# An antibody Fv against a VbhA antitoxin domain

The target was an antitoxin VbhA domain-containing protein from Paenibacillus, possibly just one domain of it.

Target sequence: MAVKKTLKTEARSISAPRYALDELETHAKELFEVRAEVLAGAMYGADGELFTVTEVKERIQQFMKAKVD

Starting Fv: VH: QVQLVQSGAEVKKPGASVKVSCRASGYTSSSLDISWVRQAPGQGLEWMGWINSYDGEADYSQKLQGRVTMTTDTSTNTVYMELRTLQSDDTAVYYCARSLLFPDGGLYIQLIYVWGQGTTVTVSS VL: DVVMTQSPLSLPVTLGQPASISCRSSQSLLSGSGKSYLNWFQQGPGQSPRRLIYKASNRDSGVPDRFSGSGSGTDFTLKISRVEAEDVGVYYCMQGLNIPPTFGGGTKVEIK

Co-folded model of the target and the binder:
């Protein structure tokens, strides 16, 4: 049975949607449960202009681990 | 901050088409998901479809399939919604709204949060 | 499609008194991660909708703390602790978990 009209249920494999960092920063609390400043810090120096939500989550986790004493 | 500015009001006859524009500003990238939602006079909100402003991939409500086309012009950060074969019950305010597909549990959740000012389309016989 | 049912359809309220709006979905809005993807929007007279609440209970930026959302799964409530004149308008719930996203029929809040 076909799943609802999501990117996963289309007739082809589709990459996760990518968004600009300033767009993701506007919604940092909603998407990542961090303040925008934390997101900016975690993404500092990241390669590229567009990112998936998952990529950003992973970089935030690494950033937050590095700041734990 | 994303701001969405829509084209002006339209008056159309039954059988005609209307094309509404939605220009996004206040950000540095053209990769946004835009939903279109309409509201007939004194009625609630009806989702019409969605388009990604960067690659033009779109998905339409089943009710409007075949009558609606959404397109994009990345050079101006503008998306367009065209509704064909207009009837009187297509009279509504048409909104564009910023959307985002958020992954959770193997599915994408549709977020809708920043709305344009609306475009009134009147279809009178 | 997921049907969203709001009650009441019309809610006259005395200034400064509380208001409560119910939203029920025809199927659960819990994701695999246990979050309820239910949103509340406010539409003032002649205005575009404005998001108030996301994920059932989180206030959007700039939304006064007199607004609160609660509920999980299929039953949700929006409360205004003290209604002010600026709160007049129509309130809509929306689900984003299932495509197409769908809205409740609206609740008109007005001052009596």
């Amino acid at each position: 049975m076909a799943v609802k009209k999501t990117l996963k249920t289309e007739a082809r494999s589709i990459s996760a949607p990518r968004y600009a960092l300033d767009e993701l920063e506007t919604h940092a609390k909603e998407l990542f449960e961090v303040r925008a400043e934390v997101l900016a810090g975690a993404m500092y120096g990241a390669d590229g202009e567009l990112f998936t939500v998952t990529e950003v989550k992973e970089r935030i986790q690494q950033f937050m681990k590095a700041k734990v004493d | 901050q994303v701001q969405l500015v829509q084209s002006g009001a339209e008056v159309k006859k039954p059988g005609a088409s209307v094309k509404v524009s939605c220009r996004a500003s206040g950000y540095t990238s053209s990769s946004l998901d835009i939903s279109w939602v309409r509201q007939a006079p004194g009625q609630g909100l009806e989702w019409m479809g969605w388009i990604n402003s960067y690659d033009g991939e779109a998905d339409y409500s089943q009710k409007l399939q075949g009558r609606v086309t959404m397109t994009t012009d990345t050079s101006t950060n503008t998306v367009y919604m065209e509704l064909r074969t207009l009837q009187s019950d297509d009279t509504a305010v048409y909104y564009c709204a910023r959307s985002l597909l958020f992954p959770d549990g193997g599915l994408y959740i549709q977020l809708i949060y920043v709305w344009g000012q609306g475009t009134t389309v009147t279809v009178s016989s | 499609d997921v049907v969203m049912t709001q009650s009441p359809l019309s809610l006259p309220v005395t200034l400064g008194q509380p208001a409560s709006i119910s939203c029920r979905s025809s199927q659960s809005l819990l994701s695999g991660s246990g979050k309820s993807y239910l949103n509340w929007f406010q539409q003032g007279p002649g205005q575009s909708p404005r998001r108030l609440i996301y994920k059932a209970s989180n206030r959007d930026s700039g939304v006064p703390d007199r607004f609160s959302g609660s509920g999980s799964g299929t039953d949700f409530t929006l409360k205004i602790s003290r209604v002010e004149a600026e709160d007049v308008g129509v309130y809509y719930c929306m689900q984003g978990l299932n495509i197409p996203p769908t809205f409740g029929g609206g609740t008109k809040v007005e001052i009596k």

The site combined a loop around target P17 and Y19, a helical stretch from D22 to L31, and a neighbouring helix carrying V53 and K57. Numbering runs sequentially along each chain, without an antibody numbering scheme. All structures, and all judgments of binding, came from computation rather than measurement.

## Round 1: VH Y113L

VH Y113, in CDR-H3, hydrogen-bonded to target E23 and H27 and lay against H27. The Y113L variant looked, in prediction, like neither a better nor a worse binder than the starting design. Leucine gave up the hydrogen bonds but still covered H27, suggesting that packing mattered more here. Tyrosine stayed.

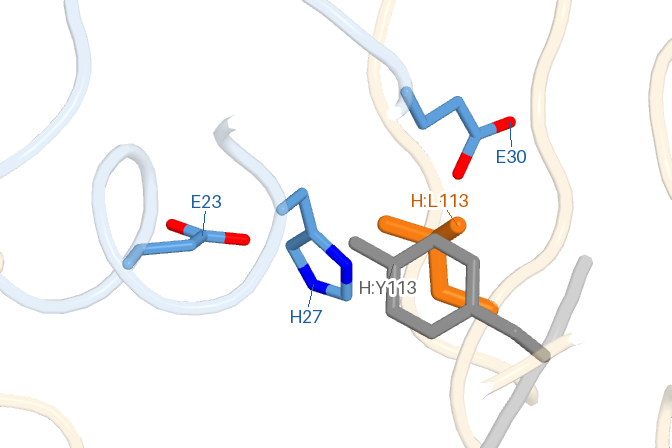
VH Y113L with target E23, H27 and E30, showing the old side chain in gray, the new in orange and target residues in blue. These views use one predicted model apiece and draw its polar contacts as dashes; the text counts only contacts that most of the models share.

## Round 2: VH S29K + VL N98R

VH S29, in CDR-H1, grazed target A20 and L50, while VL N98, in CDR-L3, had no steady contact. The pair was expected to leave affinity intact and was not kept. Lysine formed a salt bridge with target E49, and arginine with E10. However, the Fv shifted and VH T28 lost its backbone hydrogen bond to target D22, perhaps offsetting any gain.

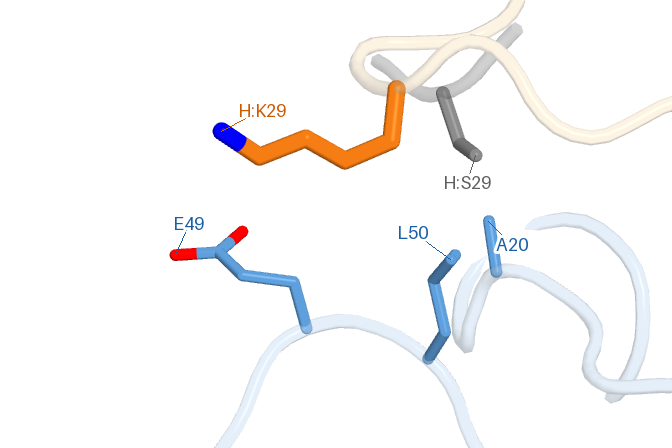
VH S29K with target A20, E49 and L50.

## Round 3: VH S31N + D59F

VH S31 hydrogen-bonded to the backbone of target R18, and VH D59, in CDR-H2, made no lasting contact. The predicted outcome for target engagement was no change, so neither swap was retained. In an altered pose, asparagine rested against R18 and phenylalanine against target I14. New packing apparently only balanced the lost hydrogen bonding.

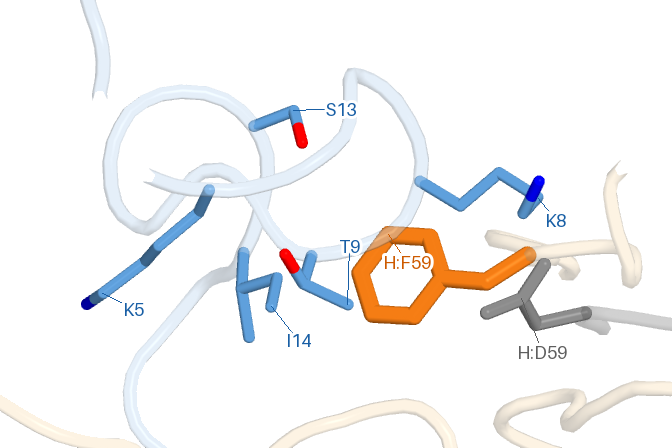
VH D59F with target K5, K8, T9, S13 and I14.

## Round 4: VH L101P + VL Y54F

VH L101, in CDR-H3, lay against target P17 and made a backbone hydrogen bond to Y19. Framework residue VL Y54 touched target E30. Against the working design, the variant's computed binding was judged worse, and it was dropped. Phenylalanine still met E30, but proline only leaned on Y19 as the pose moved. Proline lacks a backbone NH, a plausible cause, though neither swap was tested alone.

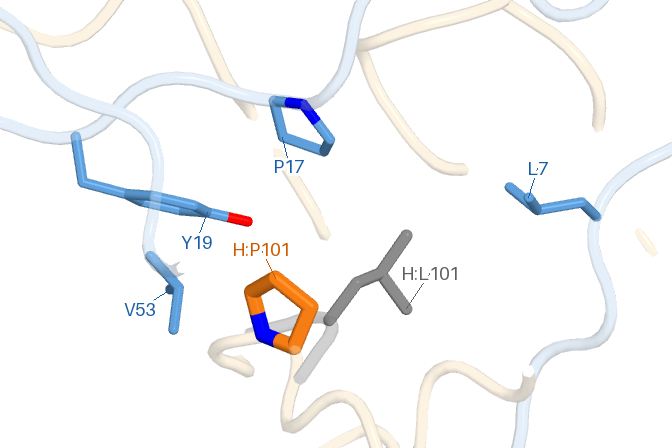
VH L101P with target L7, P17, Y19 and V53.

## Round 5: VH T28S + L107R

VH T28 hydrogen-bonded to target D22, including through the backbone, and VH L107, in CDR-H3, brushed target T6. Stronger binding was predicted, and this variant became the working design. Serine preserved the D22 bonds, arginine found no steady partner, and the Fv settled differently. These contacts did not explain the gain, and neither swap could be credited separately.

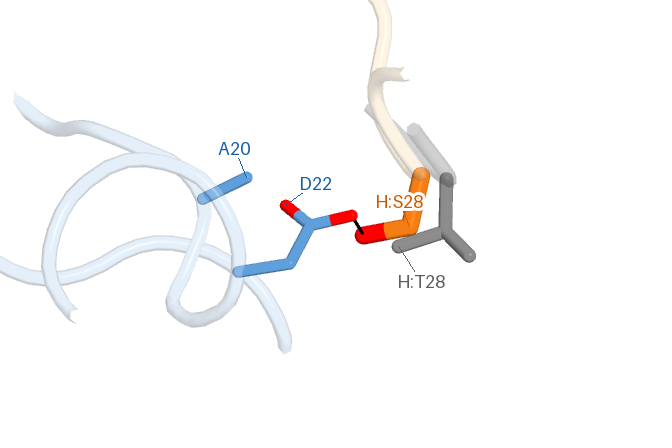
VH T28S with target A20 and D22.

## Round 6: VH Y108M

VH Y108, in CDR-H3, sat against target P17. In the model, Y108M looked like a worse binder than the working design and was discarded. Methionine only skimmed target I14, and the pose changed, drawing VH F102 off target K57 and VH P103 off V53 while other contacts formed. A flexible chain may have replaced the flat ring poorly.

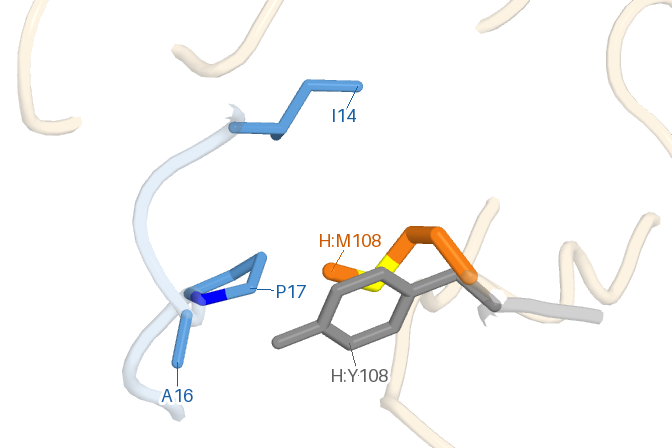
VH Y108M with target I14, A16 and P17.

## Round 7: VH N52D

VH N52, in CDR-H2, had no regular target partner. N52D was expected to leave affinity intact, so asparagine remained. Aspartate came just within reach of target K8 without forming a salt bridge, probably too peripheral an approach to matter.

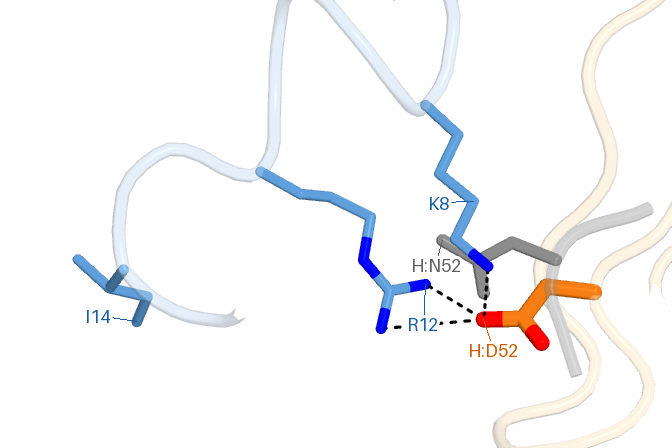
VH N52D with target K8, R12 and I14.

## Round 8: VH S31G + Y108N

VH S31 bonded to the target R18 backbone, and VH Y108 covered target P17. The modelled outcome was no change in engagement, and the pair was set aside. The Fv repositioned, with glycine making a backbone-to-backbone hydrogen bond to target A20 and asparagine holding no steady contact. The ring was therefore dispensable in this combination, possibly because the new bond compensated.

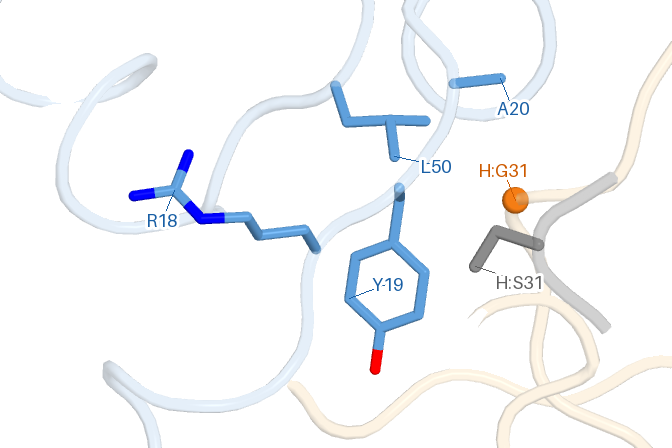
VH S31G with target R18, Y19, A20 and L50.

## Round 9: VH D33V

VH D33, in CDR-H1, hydrogen-bonded to target Y19. Compared with the working design, the variant's predicted binding was judged better, and D33V was carried forward. Valine nestled against both P17 and Y19, a largely nonpolar patch that likely suited it better than a charge that is costly to bury.

In the adjusted pose, VH L100 gained target E23 and H27, and VH L111 reached E30. The K57 and V53 contacts lost in round 6 disappeared here too, so their loss alone probably did not explain that earlier result.

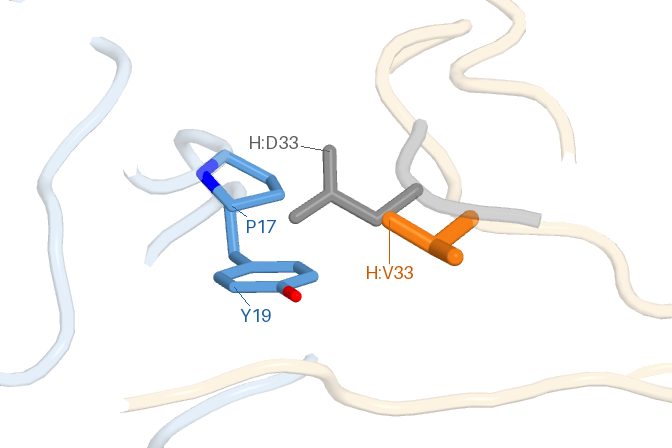
VH D33V with target P17 and Y19.

## Round 10: VH L100Q

VH L100, in CDR-H3, was nested among target Y19, E23, H27 and L31. Far weaker binding was predicted for L100Q, and leucine stayed. The variant could not be placed reliably on the target, leaving no new contacts to interpret. A polar amide presumably fitted badly where leucine had been buried against rings and aliphatic carbon.

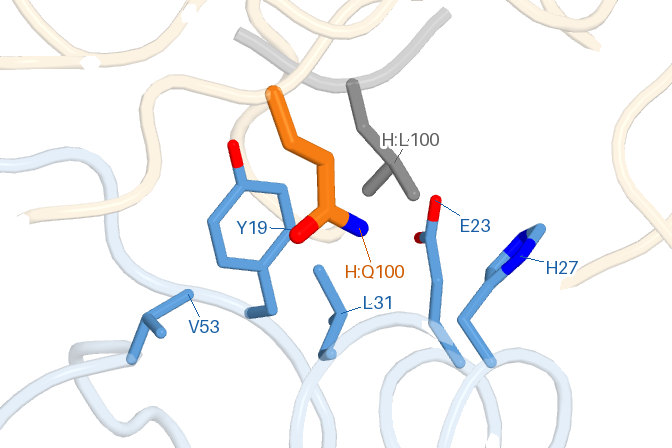
VH L100Q with target Y19, E23, H27, L31 and V53.

## Round 11: VL K35N

VL K35, in CDR-L1, formed a salt bridge with target E33. K35N looked like a better binder in the computation and joined the working design. Asparagine scarcely reached E33, while VH Y27 gained packing and a hydrogen bond with target T26. The salt bridge may have been worth little, as exposed ones often are, and the benefit may have arisen elsewhere.

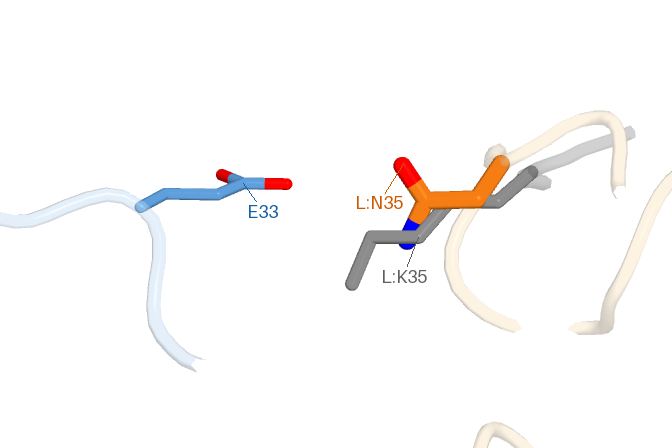
VL K35N with target E33.

## Round 12: VH S29G

VH S29 had only glancing contact with target A20 and L50. S29G was expected to lower affinity and was not adopted. Glycine held no steady contact. In CDR-H2, VH E57 lost a hydrogen bond to the target S15 backbone, and VH D59 a salt bridge to target R12. Added flexibility in CDR-H1 may have unsettled the neighbouring loop.

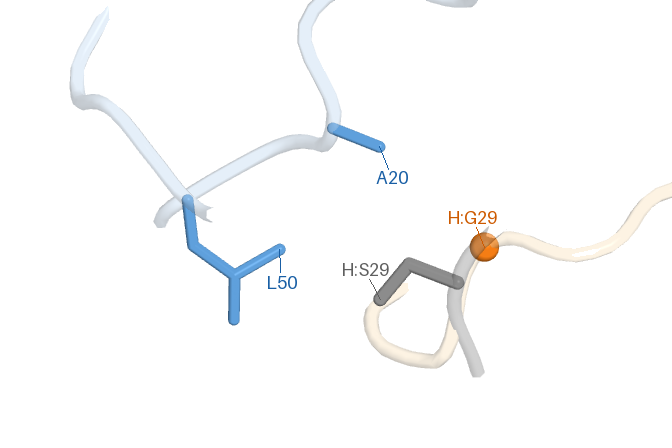
VH S29G with target A20 and L50.

## Round 13: VH S29W

The same serine, at the edge of target A20 and L50, was swapped for tryptophan. The predicted outcome for engagement was a loss, so serine remained. Tryptophan found no stable partner, and the contacts offered no clear explanation. Size alone seemed insufficient, since lysine had been tolerated in round 2's pair.

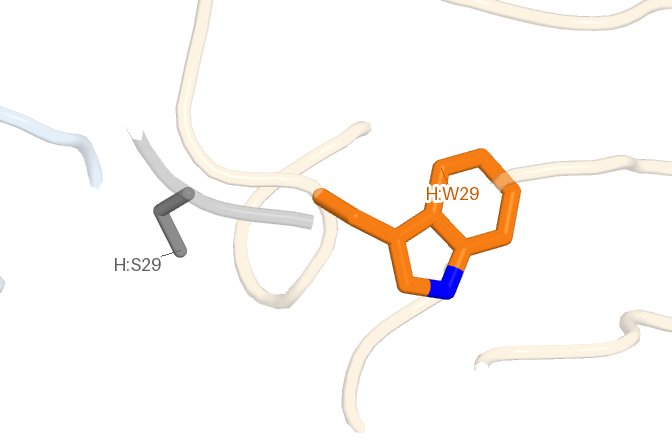
VH S29W, with the old binder laid onto the new pose and no target residue near enough to draw.

## Round 14: VH F102N

VH F102, in CDR-H3, lay against target L31 and V53. Its replacement's computed binding was judged equivalent to the working design's, and phenylalanine was retained. Asparagine still touched L31 and hydrogen-bonded to target K57, while VH P103 regained V53. These gains may have balanced the lost ring and weakened CDR-H1 contacts with target D22 and T26.

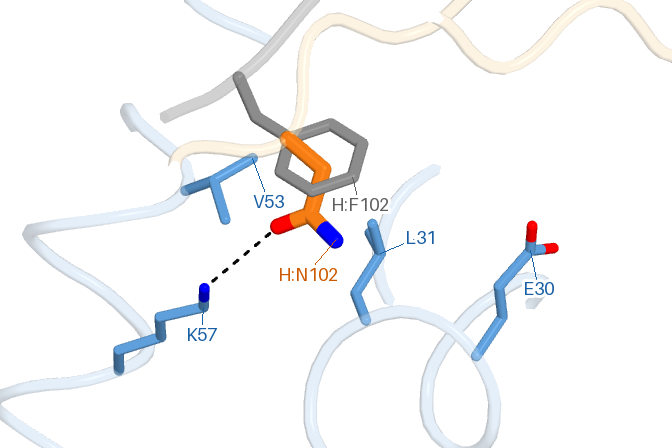
VH F102N with target E30, L31, V53 and K57.

## Round 15: VH L111N

VH L111, in CDR-H3, rested against target E30. L111N was predicted to bind more strongly and entered the working design. Asparagine hydrogen-bonded to E30, and an amide donor was probably a better neighbour for that carboxylate than a hydrocarbon.

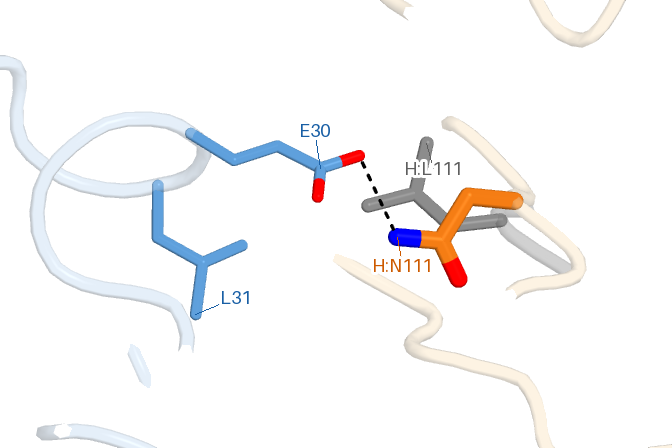
VH L111N with target E30 and L31.

## Round 16: VH G106D

VH G106, in CDR-H3, lightly touched target T9 and A11. G106D looked like neither a better nor a worse binder in the model, and glycine stayed. The pose moved and aspartate had no consistent partner, suggesting that this position contributed little directly.

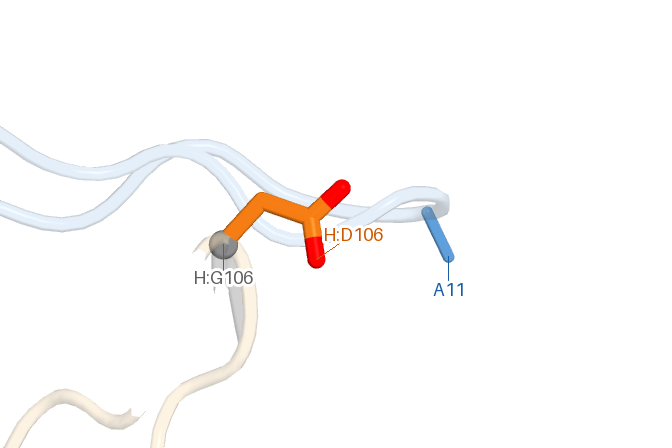
VH G106D with target A11.

## The final design

The best design, from round 15, carried VH T28S + D33V + L107R + L111N and VL K35N. It was predicted to bind far better than the start, with a confidently modelled interface.

Final Fv: VH: QVQLVQSGAEVKKPGASVKVSCRASGYSSSSLVISWVRQAPGQGLEWMGWINSYDGEADYSQKLQGRVTMTTDTSTNTVYMELRTLQSDDTAVYYCARSLLFPDGGRYIQNIYVWGQGTTVTVSS VL: DVVMTQSPLSLPVTLGQPASISCRSSQSLLSGSGNSYLNWFQQGPGQSPRRLIYKASNRDSGVPDRFSGSGSGTDFTLKISRVEAEDVGVYYCMQGLNIPPTFGGGTKVEIK

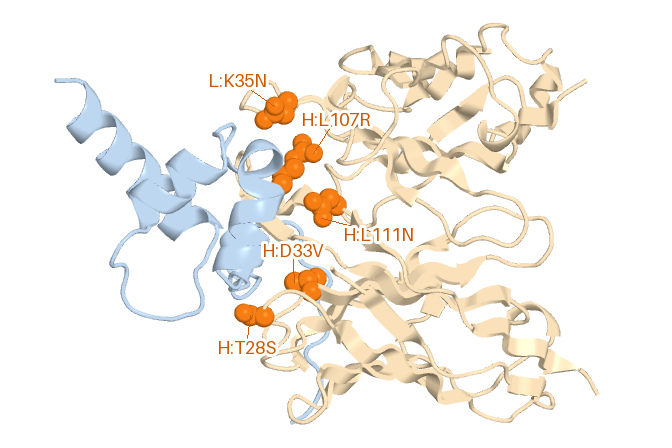
The whole final complex, with the target pale blue, the binder pale orange and side chains that differ from the start as orange spheres.

## What this target wants

The predictions favored a nonpolar centre: leucine at VH 100 among target Y19, H27 and L31, and valine at VH 33 against P17 and Y19. Alongside these, VH L101 provided a backbone hydrogen bond to Y19.

Around that centre, the favored design met target acids with polar partners: VH S28 for D22, VH R98 for E23, and VH N111 and VL R51 for E30. Extra salt bridges did not guarantee a gain, and asparagine was preferred to lysine at VL 35. VH 102 and 113 each tolerated a nonaromatic replacement.

The predictions argued most strongly against polar glutamine at VH 100. They also disfavored glycine or tryptophan at VH 29, methionine at VH 108 and, with less certainty about the cause, proline at VH 101.